# Minibinder design against a Turicimonas methyltransferase

The target was methylated-DNA--[protein]-cysteine S-methyltransferase from Turicimonas, or possibly one domain of it.

Target sequence: MIKLKKYFLAQGHELALGELDGKLCLSDWIYSKNIKKKAQTLAKTYKTSYQYTDTPLLNEAAKQLDQYFIGRRKVFELPLLLTGTEFQNQVWQMLQNIPYGELWSYKHLAARMGNPEKFRAVANANGKNPLPFIIPCHRVIANNGTLGGYSLGTELKQFLINMEFDAENYEFNLTGE

Starting minibinder: MKKEEIRFFIEIIINILKRMGYPDYEELKELFYEEFGKKDIKSLKELLKFAKREAREFEEKNK

Predicted starting complex, target first:
């Protein structure tokens, strides 16, 4: 059975976090039309159902997300179940290699996967990331340096980029020299 | 960073501290708003550093 938990971040920004058999498998905005469709699609794929109930893993995921948003966590340590095509899964796995506070282009990500010519397909897979924040698709931008798309909105993407950059580069000159 | 983005981040920080059981989070919210919510990107760095410290100290005191 797929188990879902609500994770409140701010007004208008509440996630549903989902797991199957001790592995995180989905998240999306709770008010999104997509969350029900994603949960139903996964339930069909694994011949099961879904319901809202807390689990030790979902509580740990929420705790790590709390730690991430207050700047105490740079790396997520959570078991993941990636349900996509072979290519999509490879993209989502490679995304996890992008260090906190760094940005890659879609072309650079594609090159790191051994297929620099497939950067458009990489961008498409990046936008279909099933676990935003935890799989850092916000750390990939268009080849021309613009934000490109983001599954949870470009304003949130810009916010996450700024947050991670500030946290990583916060060597603070209090004297203003 | 825009003032709206700083206010959004303050809301996130306060909601997390409240969830952790931090006392007087409403007073802290006002402090964050006065010190950081009207400033530029440098203020966001200071807000992150402060929030990280408060969360760590709270967890240490309540072990």
């Amino acid at each position: 059975m797929i188990k879902l938990k609500k994770y409140f971040l701010a007004q208008g920004h509440e996630l549903a976090l989902g797991e199957l058999d001790g592995k995180l498998c989905l998240s999306d905005w709770i008010y999104s039309k997509n969350i029900k469709k994603k949960a139903q699609t996964l339930a069909k794929t694994y011949k099961t159902s879904y319901q809202y109930t807390d689990t030790p893993l979902l509580n740990e995921a929420a705790k790590q997300l709390d730690q991430y948003f207050i700047g105490r966590r740079k790396v997520f340590e959570l078991p993941l179940l990636l349900t996509g095509t072979e290519f999509q899964n490879q993209v989502w796995q490679m995304l996890q290699n992008i260090p906190y506070g760094e940005l890659w282009s879609y072309k650079h990500l594609a090159a790191r996967m051994g297929n620099p010519e497939k950067f458009r397909a990489v961008a498409n897979a990046n936008g279909k990331n099933p676990l935003p924040f935890i799989i850092p698709c916000h750390r990939v931008i268009a080849n021309n340096g613009t934000l490109g798309g983001y599954s949870l909105g470009t304003e949130l993407k810009q916010f996450l980029i700024n947050m991670e950059f500030d946290a990583e580069n916060y060597e603070f000159n209090l004297t203003g020299e | 960073m825009k003032k709206e983005e700083i206010r959004f981040f303050i809301e996130i920080i306060i909601n997390i501290l409240k969830r952790m059981g931090y006392p007087d989070y409403e007073e802290l919210k006002e402090l964050f708003y006065e010190e950081f919510g009207k400033k530029d990107i440098k203020s966001l760095k200071e807000l992150l550093k402060f929030a990280k410290r408060e969360a760590r100290e709270f967890e240490e005191k309540n072990k």

All structures and binding outcomes here came from computational prediction, and none was measured.

## The target's strand edge and Arg72 loop

Candidate 1, with E11L and K42R, was expected to be a weaker binder than the starting design, which remained the incumbent. In the binder's first helix, Glu11 had rested against target Ala10 and hydrogen-bonded to the backbone of target Gln11. Leucine cannot make that bond and only grazed target Leu9. Arg42, in the third helix, brushed target Glu177, apparently too little to compensate.

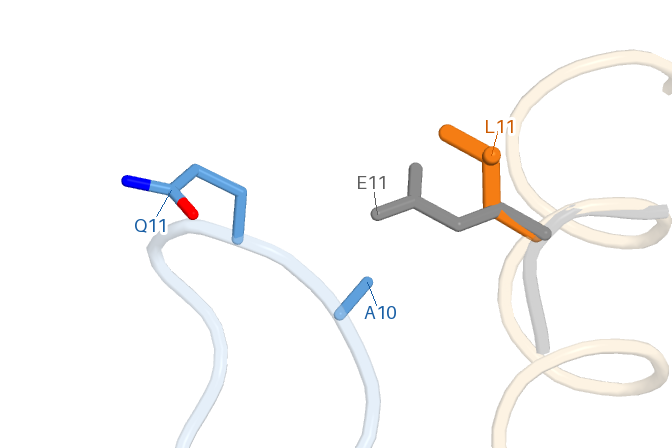
E11L near target Ala10 and Gln11, with the old side chain gray, the new one orange and the target's residues blue. Throughout, dashed lines are the polar contacts of just the one model drawn; the text counts only contacts that most of the models share.

R56Q and E59M made candidate 2 a much stronger binder in the prediction. In the third helix, Arg56 had placed a positive charge near target Arg72, while Glu59 formed a salt bridge with it. Neutral Gln56 lay against target Ile70 and Arg72 and hydrogen-bonded to the Ile70 backbone, and Met59 spread across target Asp66, Gln67 and Ile70. The binder shifted, bringing its Met1 against target Met163 and Asp166. Relieving repulsion and covering Ile70 plausibly outweighed the lost salt bridge, though neither mutation was tried alone. Both were carried forward in the new incumbent.

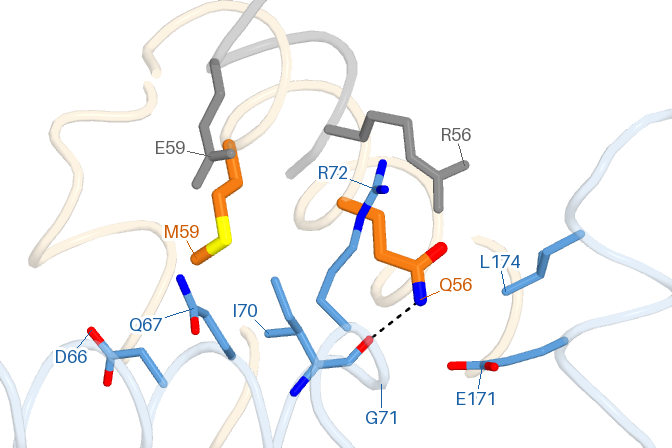
R56Q and E59M beside target Asp66, Gln67, Ile70 and Arg72.

Candidate 3 combined R19S with A55L and was expected to be a far weaker binder than the incumbent. Binder Arg19 had hydrogen-bonded to the backbone of target Phe8 and paired with target Asp66, while binder Ala55 sat against target Ile70. Serine lacks arginine's reach and charge, and leucine may have crowded a snug spot. The complex could not be modelled reliably, so both explanations were tentative.

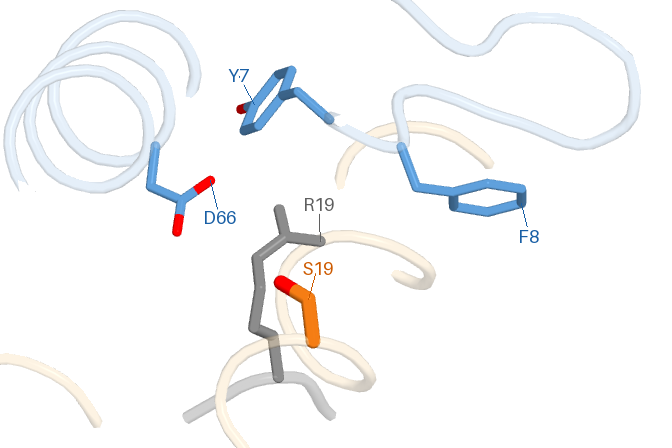
R19S near target Tyr7, Phe8 and Asp66.

With E11K and E60L, candidate 4 was expected to bind about as well as the incumbent, which stayed in place. Binder Glu11 made only glancing contact with target Ala10 in this incumbent, and lysine similarly skimmed target Leu9. Binder position 60 traded a salt bridge with target Arg72 for nonpolar contact with the same residue, perhaps an even exchange.

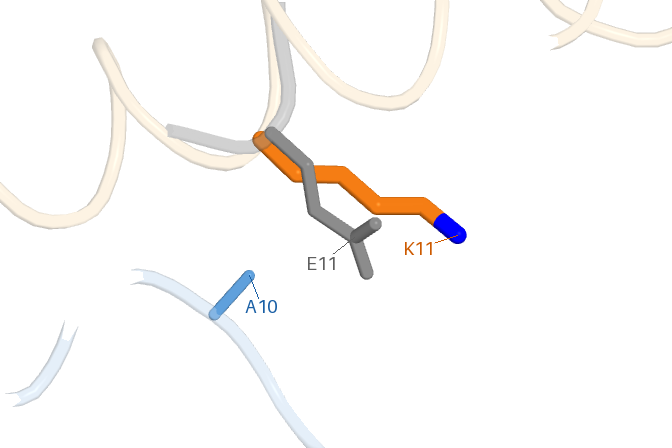
E11K beside target Ala10.

## The first helix along target Phe69 and Phe159

A far weaker binder was predicted for candidate 5, which carried E5R and K49I. Binder Glu5 had lain against target Phe159 and hydrogen-bonded to target Asn162, whereas the longer arginine made only fleeting contacts nearby. In the third helix, Ile49 lost the hold that lysine had on target Tyr170. The binder also moved, and its Met1 left target Phe159, Met163 and Asp166, suggesting that the start of the first helix had loosened.

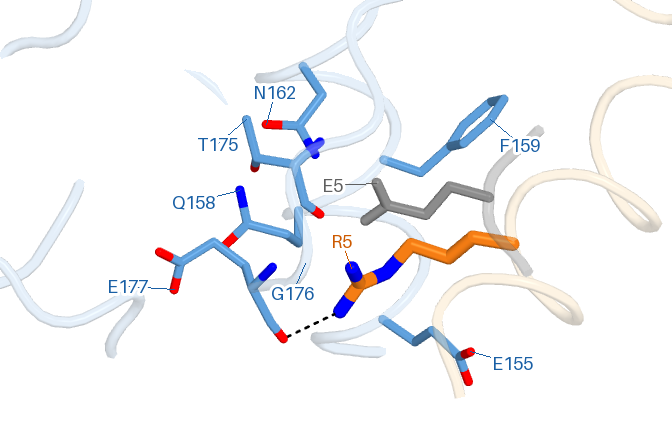
E5R near target Glu155, Gln158, Phe159 and Asn162.

Candidate 6, bearing I12F and K52L, was also expected to be a much weaker binder. Binder Ile12 had nestled among target Leu9, Phe69 and Phe159. Phenylalanine kept Phe69 but otherwise met target Phe8 and Trp29, while binder Leu52 settled against target Ile70 and Phe172. The binder was displaced and several of its Met1 contacts disappeared, as might happen if the ring were too bulky for the isoleucine's site.

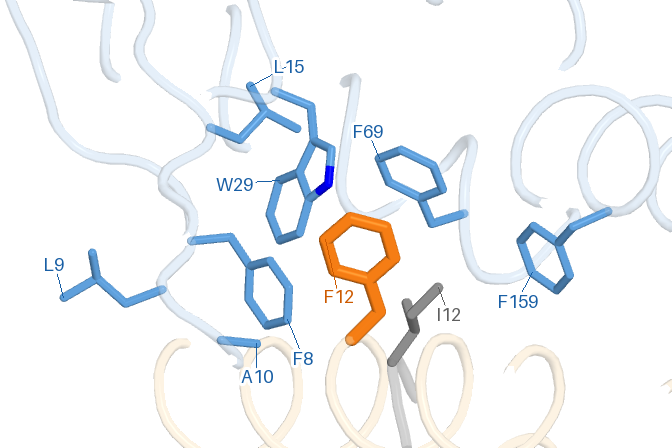
I12F among target Phe8, Leu9, Trp29, Phe69 and Phe159.

I12V and R19Y left candidate 7 a far weaker binder in the model. No trustworthy arrangement emerged, so the new contacts were unknown. Valine might have underfilled the hydrophobic site of binder Ile12, and tyrosine could not reproduce the salt bridge from binder Arg19 to target Asp66. As in candidate 3, losing Arg19 coincided with an uncertain complex, which suggested that it was an anchor.

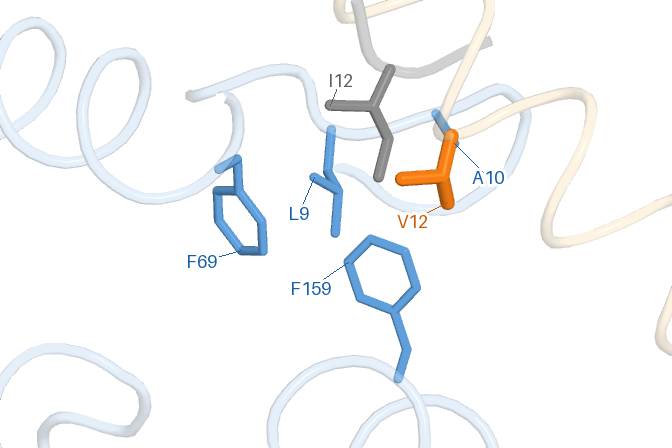
I12V near target Leu9, Ala10, Phe69 and Phe159.

## The third helix beside target Ile70

Candidate 8 introduced R53M and M59I and was expected to be a much weaker binder than the incumbent. Binder Arg53 had merely brushed target Leu174, and methionine there found no lasting partner. The larger change was at binder position 59, where flexible methionine had covered target Asp66, Gln67 and Ile70. The shorter, branched isoleucine only grazed Ile70 and Arg72, so reach probably mattered as well as hydrophobicity.

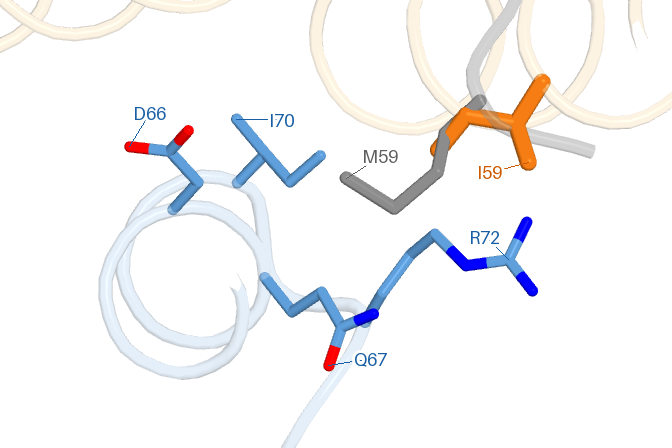
M59I beside target Asp66, Gln67, Ile70 and Arg72.

For candidate 9, with K52I and K63E, the prediction was a stronger binder. Binder Lys52 had lightly touched target Ile70, Ala167 and Tyr170, and isoleucine kept only the faint Ile70 contact. At the binder's C-terminus, Lys63 had lacked a partner, but Glu63 formed a salt bridge with target Arg72 as binder Glu60 gave up its own. Binder Ile13 also gained contact with target Ile70, and binder Arg19 with target Tyr7. Less positive charge around Arg72 may have helped, although the mutations were not separated. This candidate became the incumbent, and both were kept.

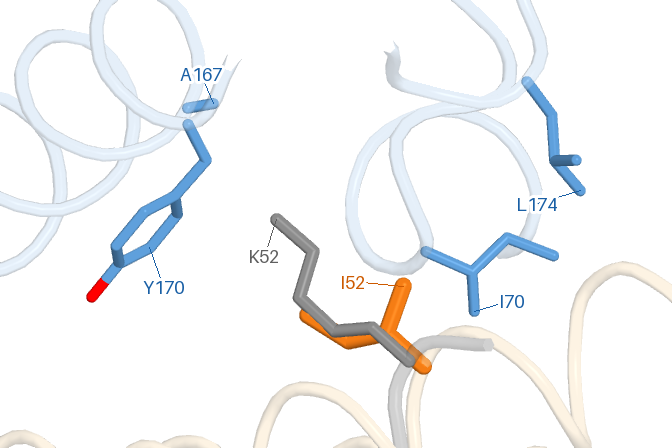
K52I near target Ile70, Ala167, Tyr170 and Leu174.

## Binder positions 8 and 9 against the target's Phe159 helix

Candidate 10 paired F8Y with K45R and was expected to be a weaker binder than the new incumbent. Binder Tyr8 kept the phenylalanine's contacts with target Ala10, His13, Leu156 and Phe159 and added a hydrogen bond to His13. Binder Arg45 gained a salt bridge to target Asp166. Against these gains, binder Gln56 lost a backbone hydrogen bond to target Arg72, but the contacts did not clearly explain the decline.

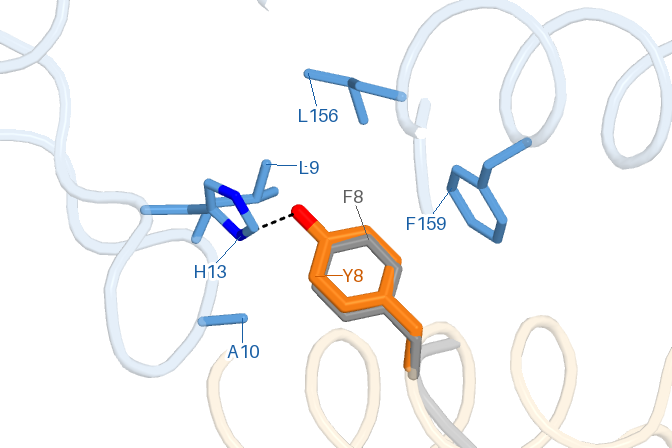
F8Y among target Ala10, His13, Leu156 and Phe159.

F9L and K49G gave candidate 11 about the same predicted binding strength as the incumbent, and were not kept. Like the phenylalanine before it, binder Leu9 lay against target Phe159 and Met163, so an aromatic ring seemed optional there. Binder Lys49 no longer had a steady partner in this incumbent, and glycine only skimmed target Phe172.

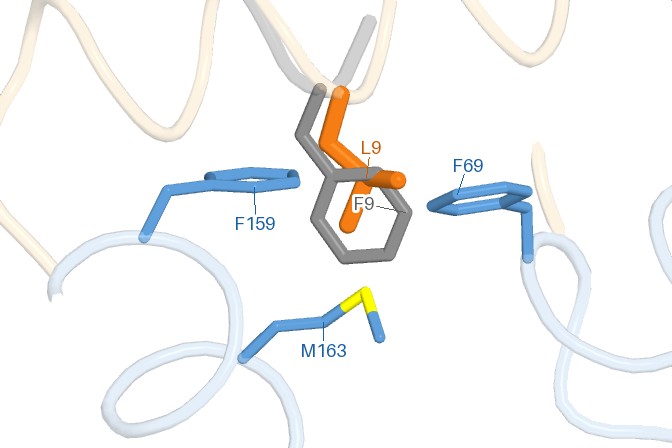
F9L near target Phe69, Phe159 and Met163.

Candidate 12, carrying E4K and F8Y, was expected to be neither a stronger nor a weaker binder. Lys4 gave a previously unengaged binder position a salt bridge with target Glu155, and binder Tyr8 again hydrogen-bonded to target His13. Such polar contacts compete with water, which may be why they brought no net gain. The incumbent stood.

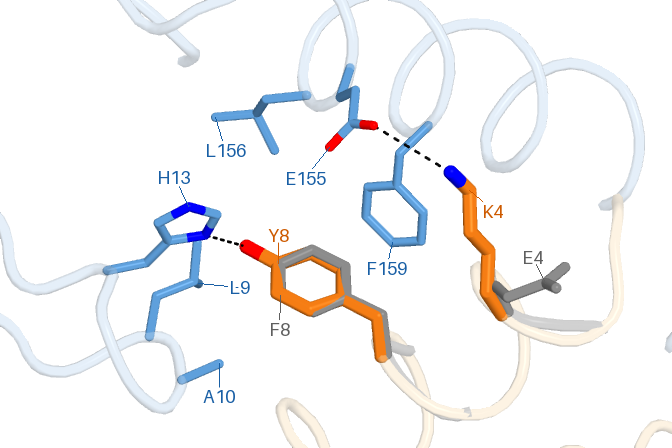
F8Y and E4K near target Ala10, His13, Glu155 and Phe159.

## The middle of the first helix and its neighbours

With N15K and E63R, candidate 13 was expected to be a far weaker binder. Binder Asn15 had rested on target Phe8 and hydrogen-bonded to the backbone of target Leu9, and lysine kept only the Phe8 contact. Binder Arg63 could not pair with the like-charged target Arg72 as glutamate had. Binder Glu11 and Gln56 also lost hydrogen bonds to the target's backbone, so both helices appeared to suffer.

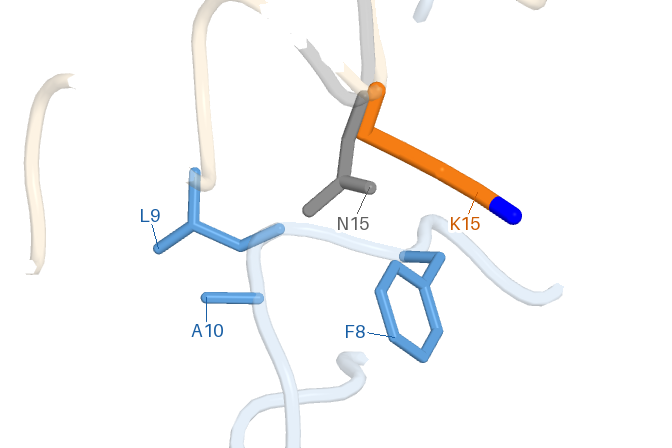
N15K beside target Phe8, Leu9 and Ala10.

Candidate 14 joined F8Y to E34R, with no real change expected in binding. Position 34, in the binder's second helix, had no steady target contact before or after, and binder Tyr8 once more added its bond to target His13. Tyrosine thus looked roughly neutral, which pointed to K45R as the likelier cause of candidate 10's decline. Neither F8Y nor E34R was carried forward.

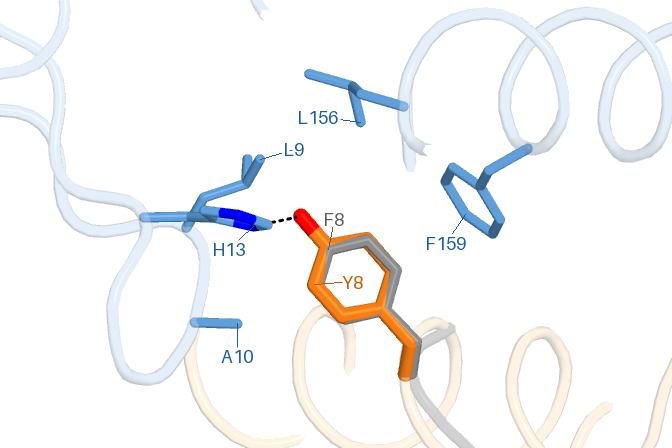
F8Y beside target Leu9, Ala10, His13, Leu156 and Phe159.

The model put candidate 15, with F9Y and I16V, about level with the incumbent, which was retained. Binder Tyr9 kept target Phe159 and Met163, and also reached target Phe69 and hydrogen-bonded to its backbone. Binder Val16 met target Asp66 and Ile70 just as isoleucine had. Both positions seemed to tolerate modest changes that preserved their nonpolar contacts.

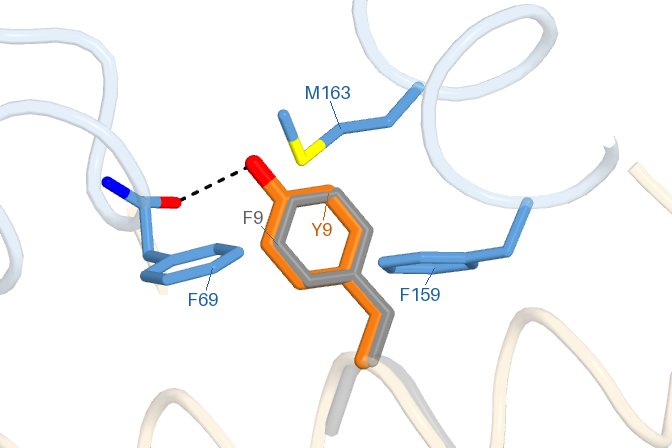
F9Y near target Phe69, Phe159 and Met163.

N15A and Q56D were expected to make candidate 16 a much weaker binder. Binder Ala15 still touched target Phe8 but could not bond to the target Leu9 backbone. Binder Asp56 gained a salt bridge to target Arg72 while giving up glutamine's hydrogen bonds and its contacts with target Ile70 and Leu174. Binder Ala55 also left Ile70. The new charge pair seemed a poor substitute for the close fits that were lost.

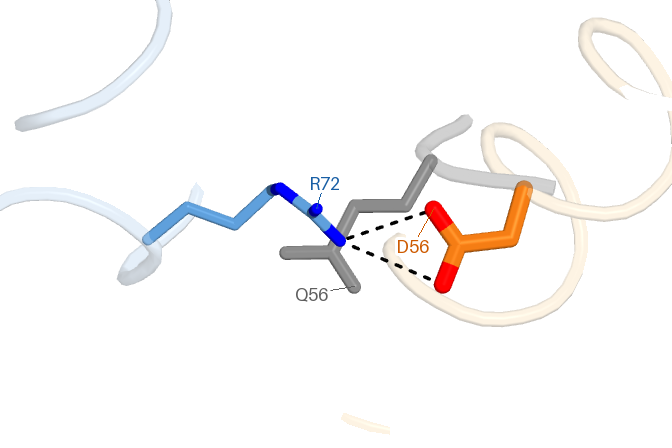
Q56D beside target Arg72, with the old binder laid onto the new pose.

Candidate 17, with E11A and N15D, was likewise expected to be a far weaker binder. Both new side chains touched target Phe8, but the hydrogen bonds to the backbone of target Gln11 and Leu9 were gone. Aspartate resembles asparagine in shape yet lacks its amide donor. The binder slid, with its Phe8 and Ile12 meeting target Trp29 and its Met1 leaving target Asn162 and Asp166. Every replacement of binder Asn15 had lost the Leu9 bond and fared badly, though always alongside another mutation.

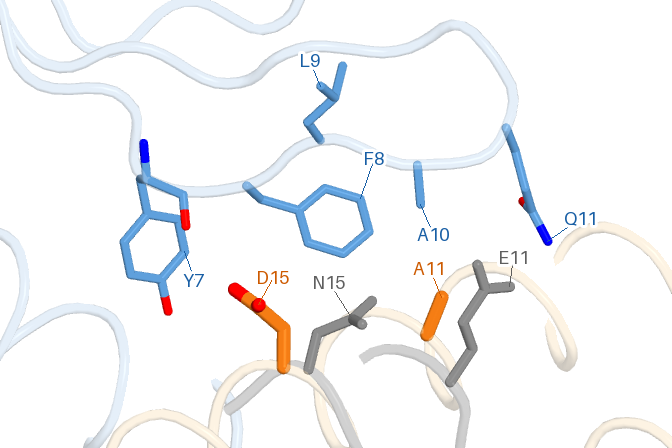
E11A and N15D along target Tyr7, Phe8, Leu9, Ala10 and Gln11.

## What the target wants from a binder

The best design was candidate 9, carrying K52I, R56Q, E59M and K63E. It had a confidently modelled interface and was expected to be a far stronger binder than the starting design.

Final sequence: MKKEEIRFFIEIIINILKRMGYPDYEELKELFYEEFGKKDIKSLKELLKFAIREAQEFMEKNE

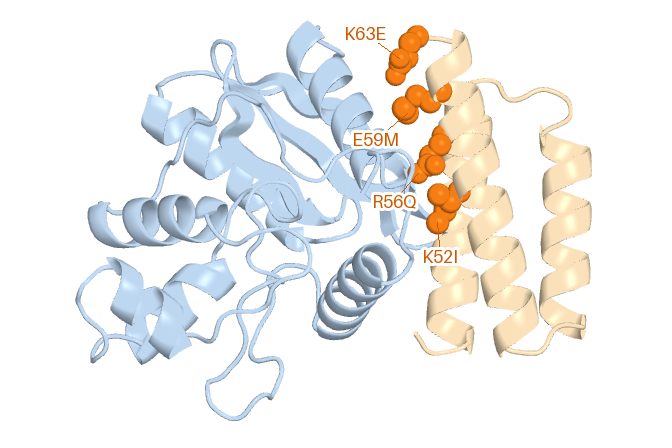
The whole final complex, with the target pale blue, the binder pale orange and side chains that differ from the start as orange spheres.

In the binder's first helix, the predictions favored hydrophobic side chains against target Phe159 and its neighbours: phenylalanine or tyrosine at position 8, either of those or leucine at 9, and isoleucine at 12. Isoleucine or valine at 16 suited target Ile70. They also favored polar partners for the target's backbone, especially binder Asn15 and Arg19, the latter also pairing with target Asp66. The better designs kept binder Met1 and Glu5 near target Phe159, and Glu11 by target Gln11.

In the binder's third helix, the predictions favored covering target Ile70 with a small Ala55, a neutral Gln56 and a long, flexible Met59, with an acidic residue at the terminus to meet target Arg72. They argued against positive charge beside Arg72, resizing binder Ile12 and giving up bonds to the target's backbone, while extra salt bridges at the periphery brought no predicted gain. Because mutations always came in pairs, these preferences for individual positions remained inferences.